Designing a minibinder against a cyanobacterial calcium-binding protein

How does a small protein grip a surface that is both greasy and acidic? This site on a calcium-binding protein from Cyanophyceae presents strands bearing aromatic, aliphatic and proline side chains, bordered by glutamates, aspartates and an arginine-bearing loop. Covering the nonpolar part also displaces water from nearby charges, which is costly unless they find new partners.

The target sequence is: MSPIEQDEVREQRITMEIVVDAYTAEEQALGWYYYLERTLQFPFMATYMMQRRGAAEKEAKPVKVIAMADEEECEHEMFVEVEWDGDVLPIPLEELTFTSGDSQQSEEMAAKTQEAIEDWHYWVHQGNTF

The starting binder, a 64-residue minibinder that meets the site with two helices, is: QEDEEEEDEEALKEFLAAIKEIRAMRAELKKNAKDNPALVKKVLSQLRDLFYQLVRAFLNFSFQ

Co-folded model of the target and the binder:
């Protein structure tokens, strides 16, 4: 499937499943929150690209994503709870790239997680805001 | 480099404490939502804005 055809399928999914019947920015954010909460297969591994102060290149930091953040925290963008060197902190989903599902998950479950993350990146990349 | 590591650990600790405080304040406000719902809604919105600003400030400070 070409990138243009994938974008068309993604746009139809967004319109018909994610923000369907959403008439306000707040309703659109809730649509995204619940779509991500039900579709992301927690836990999963992702990468945060760190730009350390003074470094010439970014460093890939593997992190474990364990849940959506609280709904009230996702009014303007989507946050996830991330295990980060022994602590759990909220990270914007926009900043994360899917790496792999849990070792117990099927390839289909991992593909659903990757697709949902890419849907969110696509939405943000199109300049949509809440 | 030692100074940067200490600053990063301090920044992470302060960030985690601030997030915990915001979440605790939100939970307390929601217990009292029926008493003054308009004021509670306004303060909850301000806490959401602070949450967004804190996360972005932390990421920009620590990793840029």
């Amino acid at each position: 499937m070409s990138p243009i055809e994938q974008d068309e399928v993604r746009e139809q999914r967004i319109t018909m499943e994610i923000v369907v019947d959403a008439y306000t920015a707040e309703e659109q954010a809730l649509g995204w929150y619940y779509y991500l909460e039900r579709t992301l297969q927690f836990p999963f591994m992702a990468t945060y690209m760190m730009q350390r102060r003074g470094a010439a290149e970014k460093e890939a930091k593997p992190v474990k994503v364990i849940a959506m953040a609280d709904e009230e925290e996702c009014e303007h963008e989507m946050f996830v709870e991330v295990e980060w060197d022994g602590d759990v902190l909220p990270i914007p989903l926009e900043e994360l790239t899917f790496t792999s599902g849990d070792s117990q998950q099927s390839e289909e479950m991992a593909a659903k997680t990757q697709e949902a993350i890419e849907d969110w990146h696509y939405w943000v990349h199109q300049g949509n805001t809440f | 480099q030692e100074d940067e590591e200490e600053e990063d650990e301090e920044a992470l600790k302060e960030f985690l404490a601030a997030i915990k405080e915001i979440r605790a304040m939100r939970a307390e406000l929601k217990k009292n939502a029926k008493d003054n719902p308009a004021l509670v809604k306004k303060v909850l919105s301000q806490l959401r804005d602070l949450f967004y600003q804190l996360v972005r400030a932390f990421l920009n400070f620590s990793f840029q």

All structures here are modelled, and every effect on binding is a computational judgment of the predicted interface, not a measurement. Each mutant is compared with the incumbent, the best design so far, and edited residues always belong to the binder.

The first mutant has alanine in place of Glu4, which sits early in helix 1 and only grazes the target's Arg53. Computed binding is essentially unchanged, and the starting design remains the incumbent. Alanine grazes the same arginine, suggesting that the charge here contributes little.

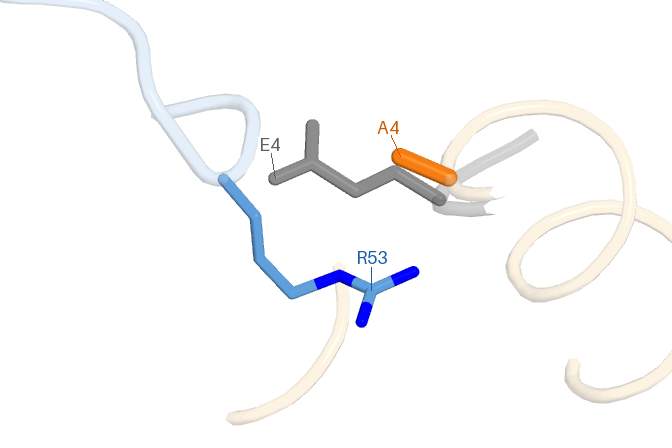
Alanine (orange) in place of Glu4 (gray), with the target's Arg53 (blue). These views use one predicted model apiece and draw its polar contacts as dashes; the text counts only contacts that most of the models share.

Next comes glutamine in place of Phe63, at the end of helix 2. The phenylalanine lies against the target's Tyr48, Met50 and Trp84, and its backbone hydrogen-bonds to that of Gln51. Predicted binding holds level, and the edit is not kept. Glutamine hydrogen-bonds to Tyr48 and rests against Gln51, so polar contacts may compensate for the lost ring.

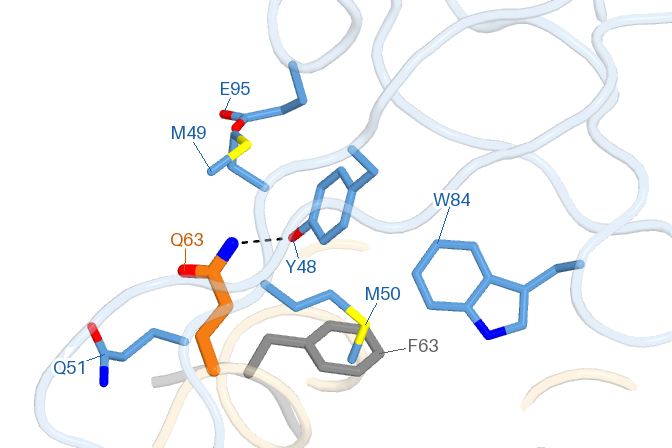
Glutamine in place of Phe63, with target residues including Tyr48, Met50, Gln51 and Trp84.

Glutamine in place of Phe15 makes the same exchange in helix 1, where the ring covers the target's Leu89 and Pro90. Computed binding goes down sharply, and the binder can no longer be placed with confidence. There are no reliable new contacts to read, but a polar amide is probably a poor cover for this nonpolar patch.

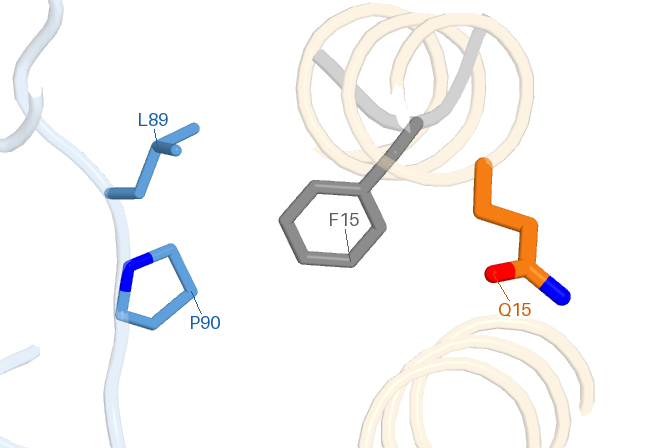
Glutamine in place of Phe15, with the target's Leu89 and Pro90.

Another helix 1 mutant carries tyrosine in place of Arg23, which leans on the target's Glu73 and forms salt bridges with it and Glu81. Predicted binding is far weaker. No trustworthy arrangement of the complex emerges; the likely cause is that a neutral ring cannot balance the charge on these carboxylates.

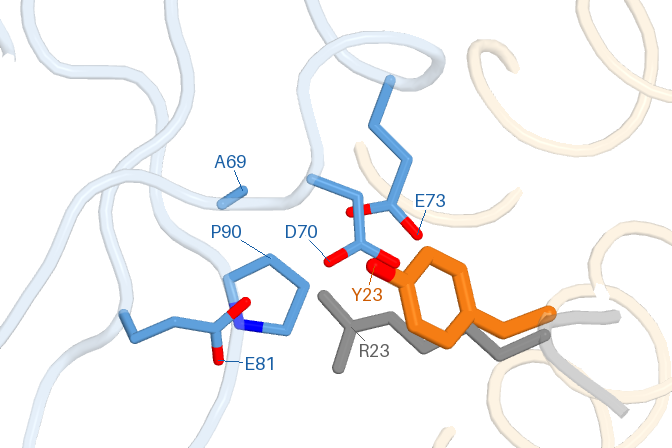
Tyrosine in place of Arg23, laid onto the earlier design's pose, with the target's Asp70, Glu73 and Glu81.

One helical turn away, phenylalanine in place of Ile19 enlarges a side chain that rests on the target's Pro90. The edit is predicted to diminish binding. The ring still meets Pro90, but binder Phe15 loses its hold on target Leu89 and Pro90, and binder Phe63 loses its backbone bond to target Gln51. The extra bulk seems to lever other residues off the surface.

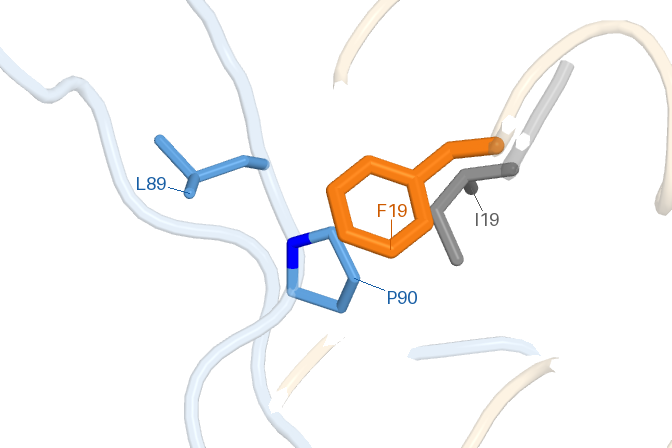
Phenylalanine in place of Ile19, with the target's Leu89 and Pro90.

In helix 2, phenylalanine in place of Leu59 enlarges a side chain that touches the target's Tyr48 and Pro92. Computed binding goes up, and this mutant becomes the incumbent. The ring keeps those partners and also reaches target Trp84, Leu89 and Ile91, apparently filling nonpolar space that leucine leaves open. That seems to outweigh changes at target Glu75, which loses its packing with binder Arg48 and now lies near the like charge of binder Asp49.

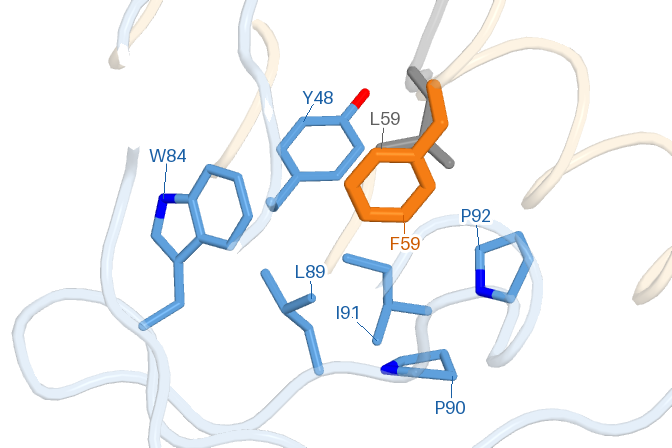
Phenylalanine in place of Leu59, with the target's Tyr48, Trp84, Leu89, Ile91 and Pro92.

With Phe59 carried forward, the next edit puts glutamine in place of Arg56. This helix 2 arginine lies against the target's Pro92 and pairs with Glu77, Glu94 and Glu95. The result is a predicted loss. Glutamine merely brushes Glu77, presumably too short and lacking the charge to serve the acidic cluster. Binder Asp49 no longer sits close to target Glu75, but any relief is insufficient.

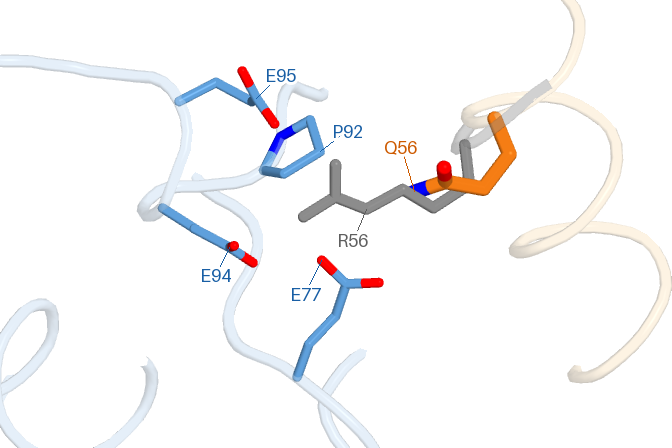
Glutamine in place of Arg56, with the target's Glu77, Pro92, Glu94 and Glu95.

Methionine in place of Phe15 swaps the ring over the target's Leu89 and Pro90 for a flexible nonpolar chain. This mutant is predicted to bind worse. Methionine holds only Leu89, and binder Val55 slips off target Pro92. Taken with the glutamine result, this suggests that the position benefits from a broad ring as well as nonpolar character.

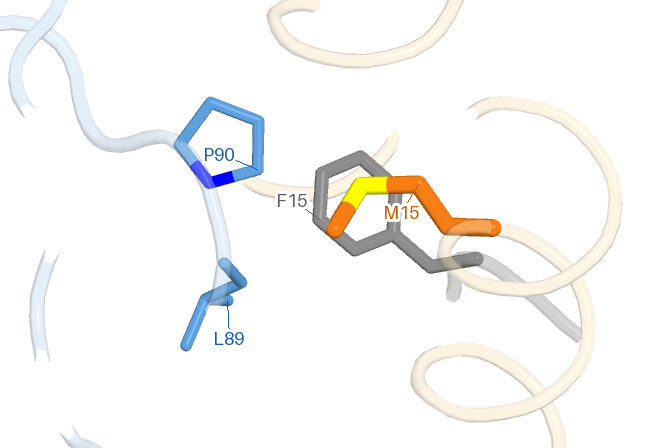
Methionine in place of Phe15, with the target's Leu89 and Pro90.

The next mutant has asparagine in place of Phe51, whose ring extends from helix 2 to the target's Glu73, Phe79 and Pro90. A large predicted loss follows, with the binder's position left uncertain. A small polar side chain would plausibly leave a gap in the middle of the interface.

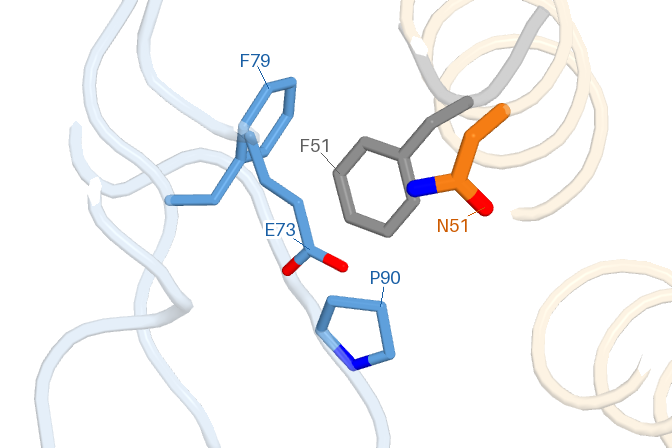
Asparagine in place of Phe51, laid onto the earlier design's pose, with the target's Glu73, Phe79 and Pro90.

Aspartate in place of Glu4 shortens the side chain that skims the target's Arg53 while retaining its charge. Computed binding scarcely moves, so the incumbent stands. Aspartate's contact is just as faint, and, like alanine, it suggests that little depends on this side chain.

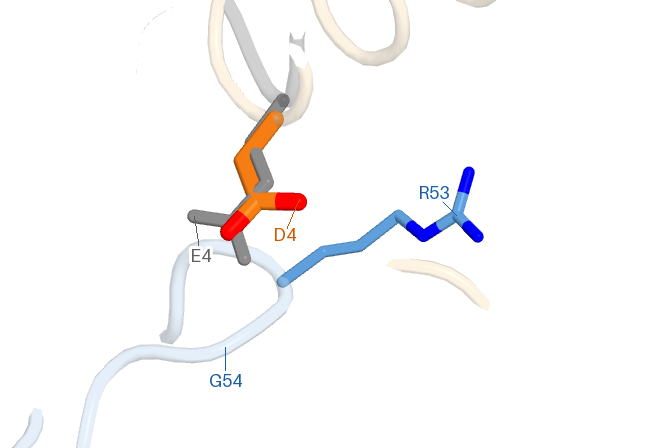
Aspartate in place of Glu4, with the target's Arg53 and Gly54.

Tyrosine in place of Ile19 brings a hydroxyl-bearing ring to the position over the target's Pro90. Predicted binding is much weaker. Tyrosine touches Pro90 and hydrogen-bonds to target Glu73 and Glu81; binder Leu12 gains contact with target Trp84 and Leu89, and binder Lys20 pairs with target Asp87. However, the binder's Arg23 loses its salt bridge to Glu73, while its Tyr52 and Val55 come away from target Glu77 and Pro92, respectively. As with phenylalanine, bulk probably disturbs the fit, and the hydroxyl may also compete with Arg23. New contacts need not repay those they displace.

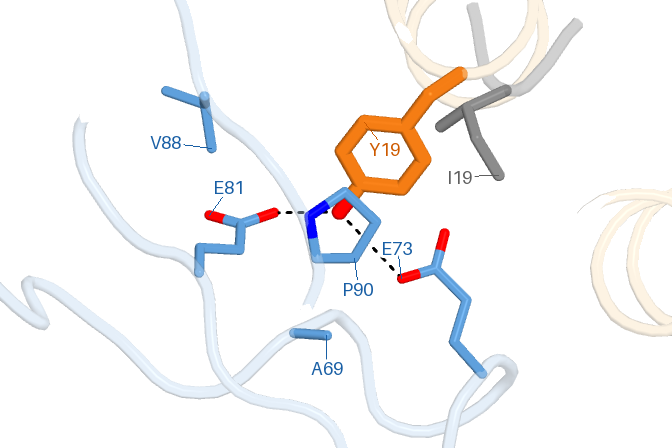
Tyrosine in place of Ile19, with target residues including Glu73, Glu81 and Pro90.

Histidine in place of Phe63 alters the ring that lies on the target's Tyr48, Met50 and Trp84, beside the backbone bond to Gln51. Predicted binding is about the same, and phenylalanine stays. Histidine trades those contacts for hydrogen bonds to target Lys58 and Glu95. This end of the helix appears to have several comparable ways to settle.

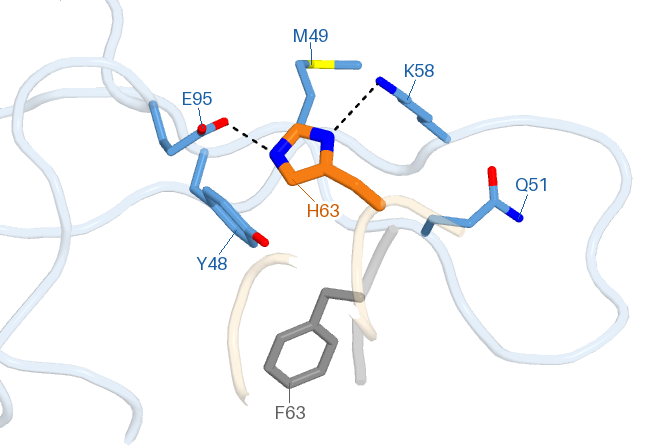
Histidine in place of Phe63, with the old binder laid onto the new pose and the target's Tyr48, Gln51, Lys58 and Glu95.

Arginine in place of Tyr52 changes a helix 2 residue that, in the incumbent, lies along the target's His76, Glu77 and Phe79. The edit is predicted to boost binding and joins Phe59 in a new incumbent. Arginine preserves that packing and adds a salt bridge to Glu77. Its long stem probably stands in for the ring while its tip complements the acidic rim.

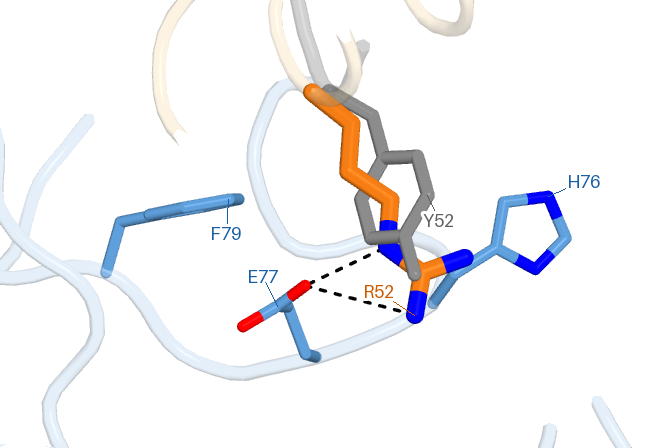
Arginine in place of Tyr52, with the target's His76, Glu77 and Phe79.

Early in helix 1, isoleucine in place of Asp8 removes an acid that forms salt bridges with the target's own Arg52 and Arg53. Predicted binding is stronger, making this mutant the incumbent. Isoleucine has no lasting contact with the target, but binder Glu4 now lies against Arg53 and hydrogen-bonds to its backbone, and the backbone of binder Phe61 also bonds to Arg53. The benefit may be indirect, with the target's loop settling differently once released from the aspartate.

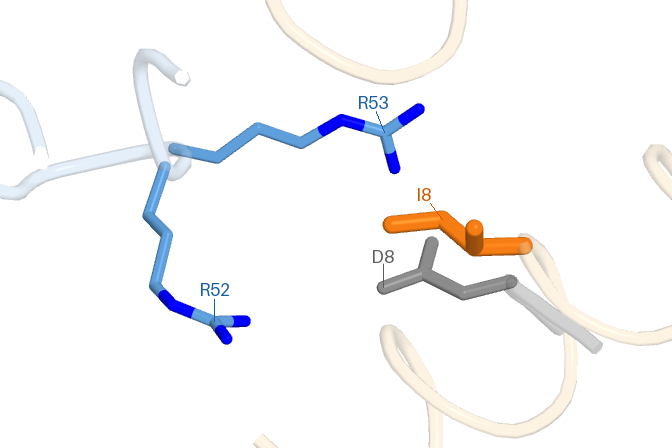
Isoleucine in place of Asp8, with the target's Arg52 and Arg53.

Near the end of helix 2, leucine in place of Ser62 adds nonpolar bulk where serine only brushes the target's Gln51. Computed binding goes down. Leucine reaches target Trp84, but binder Phe61 loses its bond to target Arg53, and binder Phe63 gives up both target Met50 and the backbone bond to Gln51. Accommodating leucine seems to unseat its neighbors.

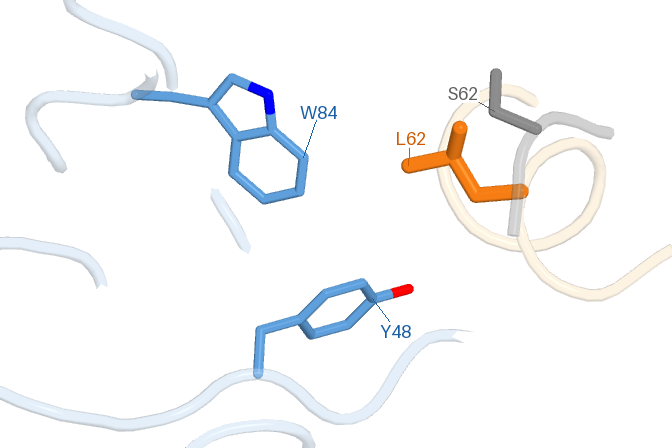
Leucine in place of Ser62, with the target's Tyr48 and Trp84.

Glutamine in place of Glu21 neutralizes a helix 1 residue with no persistent target contact. There is no appreciable predicted change, and the edit is dropped. Glutamine finds no partner either, so this charge is probably too remote to matter.

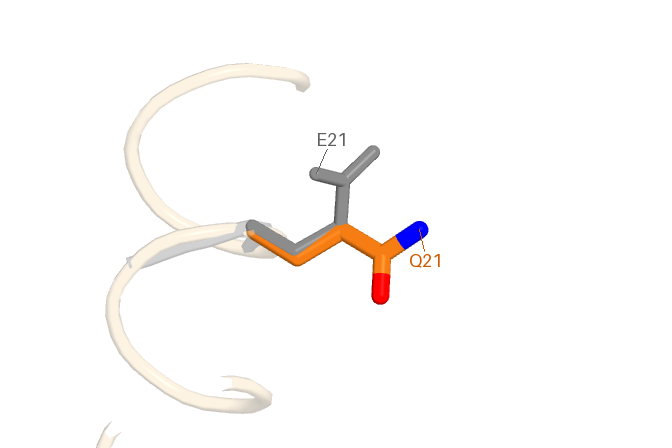
Glutamine in place of Glu21, with no target residue close enough to be drawn.

Valine in place of Leu16 trims a helix 1 side chain that meets the target's Asp87 and Leu89. Computed binding stays about level, leaving the incumbent in place. Valine keeps the same partners. Within the binder, Leu12 picks up target Leu89 as Phe59 lets go of it, and Phe61 loses its bond to target Arg53; these shifts may roughly cancel.

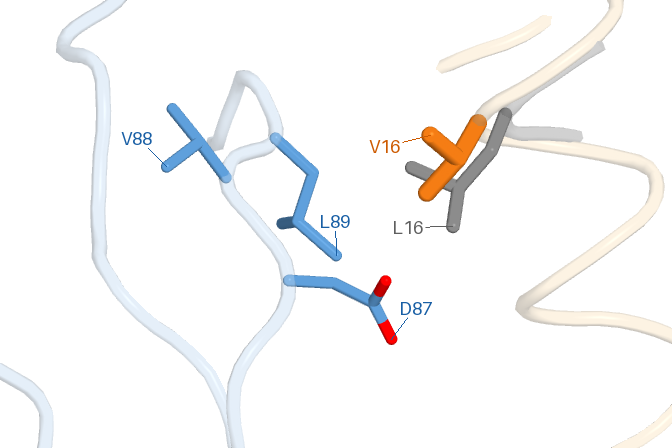
Valine in place of Leu16, with the target's Asp87, Val88 and Leu89.

Isoleucine in place of Arg23 puts a branched hydrocarbon where the incumbent bridges the target's Glu73 and Glu81. This mutant is predicted to bind far worse, and its placement on the target is unreliable. Like tyrosine, isoleucine presumably leaves those acids without a countercharge.

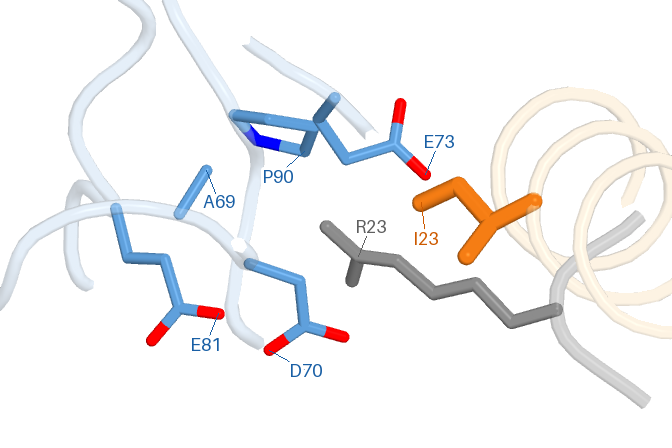
Isoleucine in place of Arg23, with target residues including Asp70, Glu73 and Glu81.

Alanine in place of Arg23 cuts the same link to target Glu73 and Glu81 back to a methyl group. Computed binding goes down steeply. Alanine makes no sustained contact, and the binder's Glu4, Ile19 and Arg26 lose their packing against target Arg53, Pro90 and Glu72, respectively. Since small, branched and aromatic replacements all fare badly, the missing charge and reach are a likelier explanation than crowding.

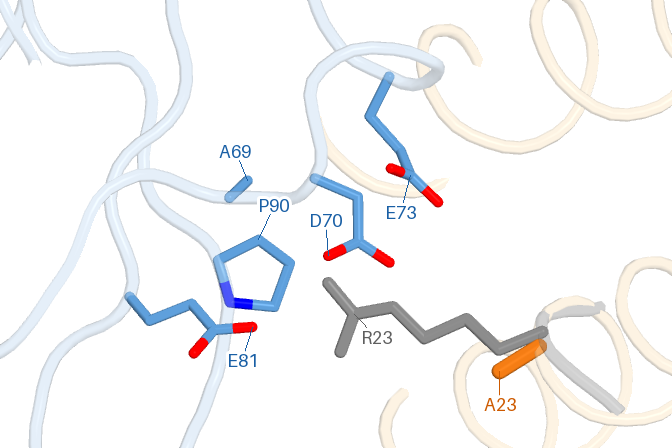
Alanine in place of Arg23, with target residues including Glu73, Glu81 and Pro90.

The best design overall carries isoleucine in place of Asp8, arginine in place of Tyr52 and phenylalanine in place of Leu59. It is predicted to bind far better than the starting design, and its interface is modelled with confidence.

Its sequence is: QEDEEEEIEEALKEFLAAIKEIRAMRAELKKNAKDNPALVKKVLSQLRDLFRQLVRAFFNFSFQ

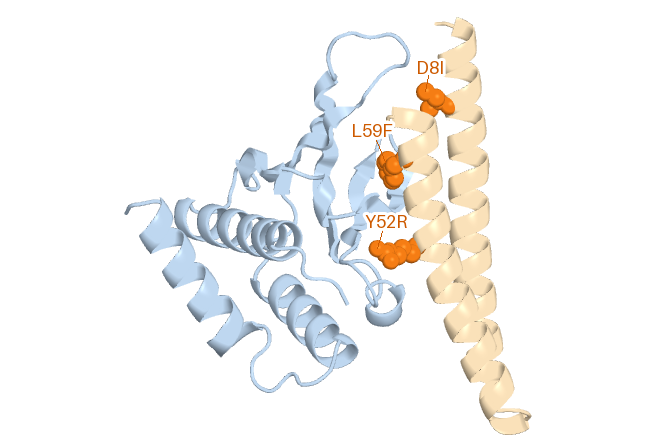
The whole final complex, with the target pale blue, the binder pale orange and the side chains that differ from the start as orange spheres.

The predictions favor a closely fitted nonpolar center. On the binder, that means aromatic rings at position 15, over target Leu89 and Pro90; at 51, against target Phe79 and Pro90; and at 59, reaching from target Tyr48 to Trp84. Small or polar replacements such as those tried at 15 and 51 are best avoided. Size must suit the location, since position 19 prefers isoleucine to either ring tried, and position 62 prefers serine to leucine.

Around that center, the predictions favor long, positively charged side chains facing the acids: binder Arg23 above all, toward target Glu73 and Glu81, then binder Arg52 and Arg56 toward target Glu77 and, for Arg56, Glu94 and Glu95. Not every salt bridge earns its place, however, as binder position 8 does better with isoleucine than with an aspartate paired to the target's basic loop. Binder positions 4, 16, 21 and 63 tolerate the edits tried. Throughout, the predictions argue against adding a contact at the price of dislodging the central rings or the arginines beside them.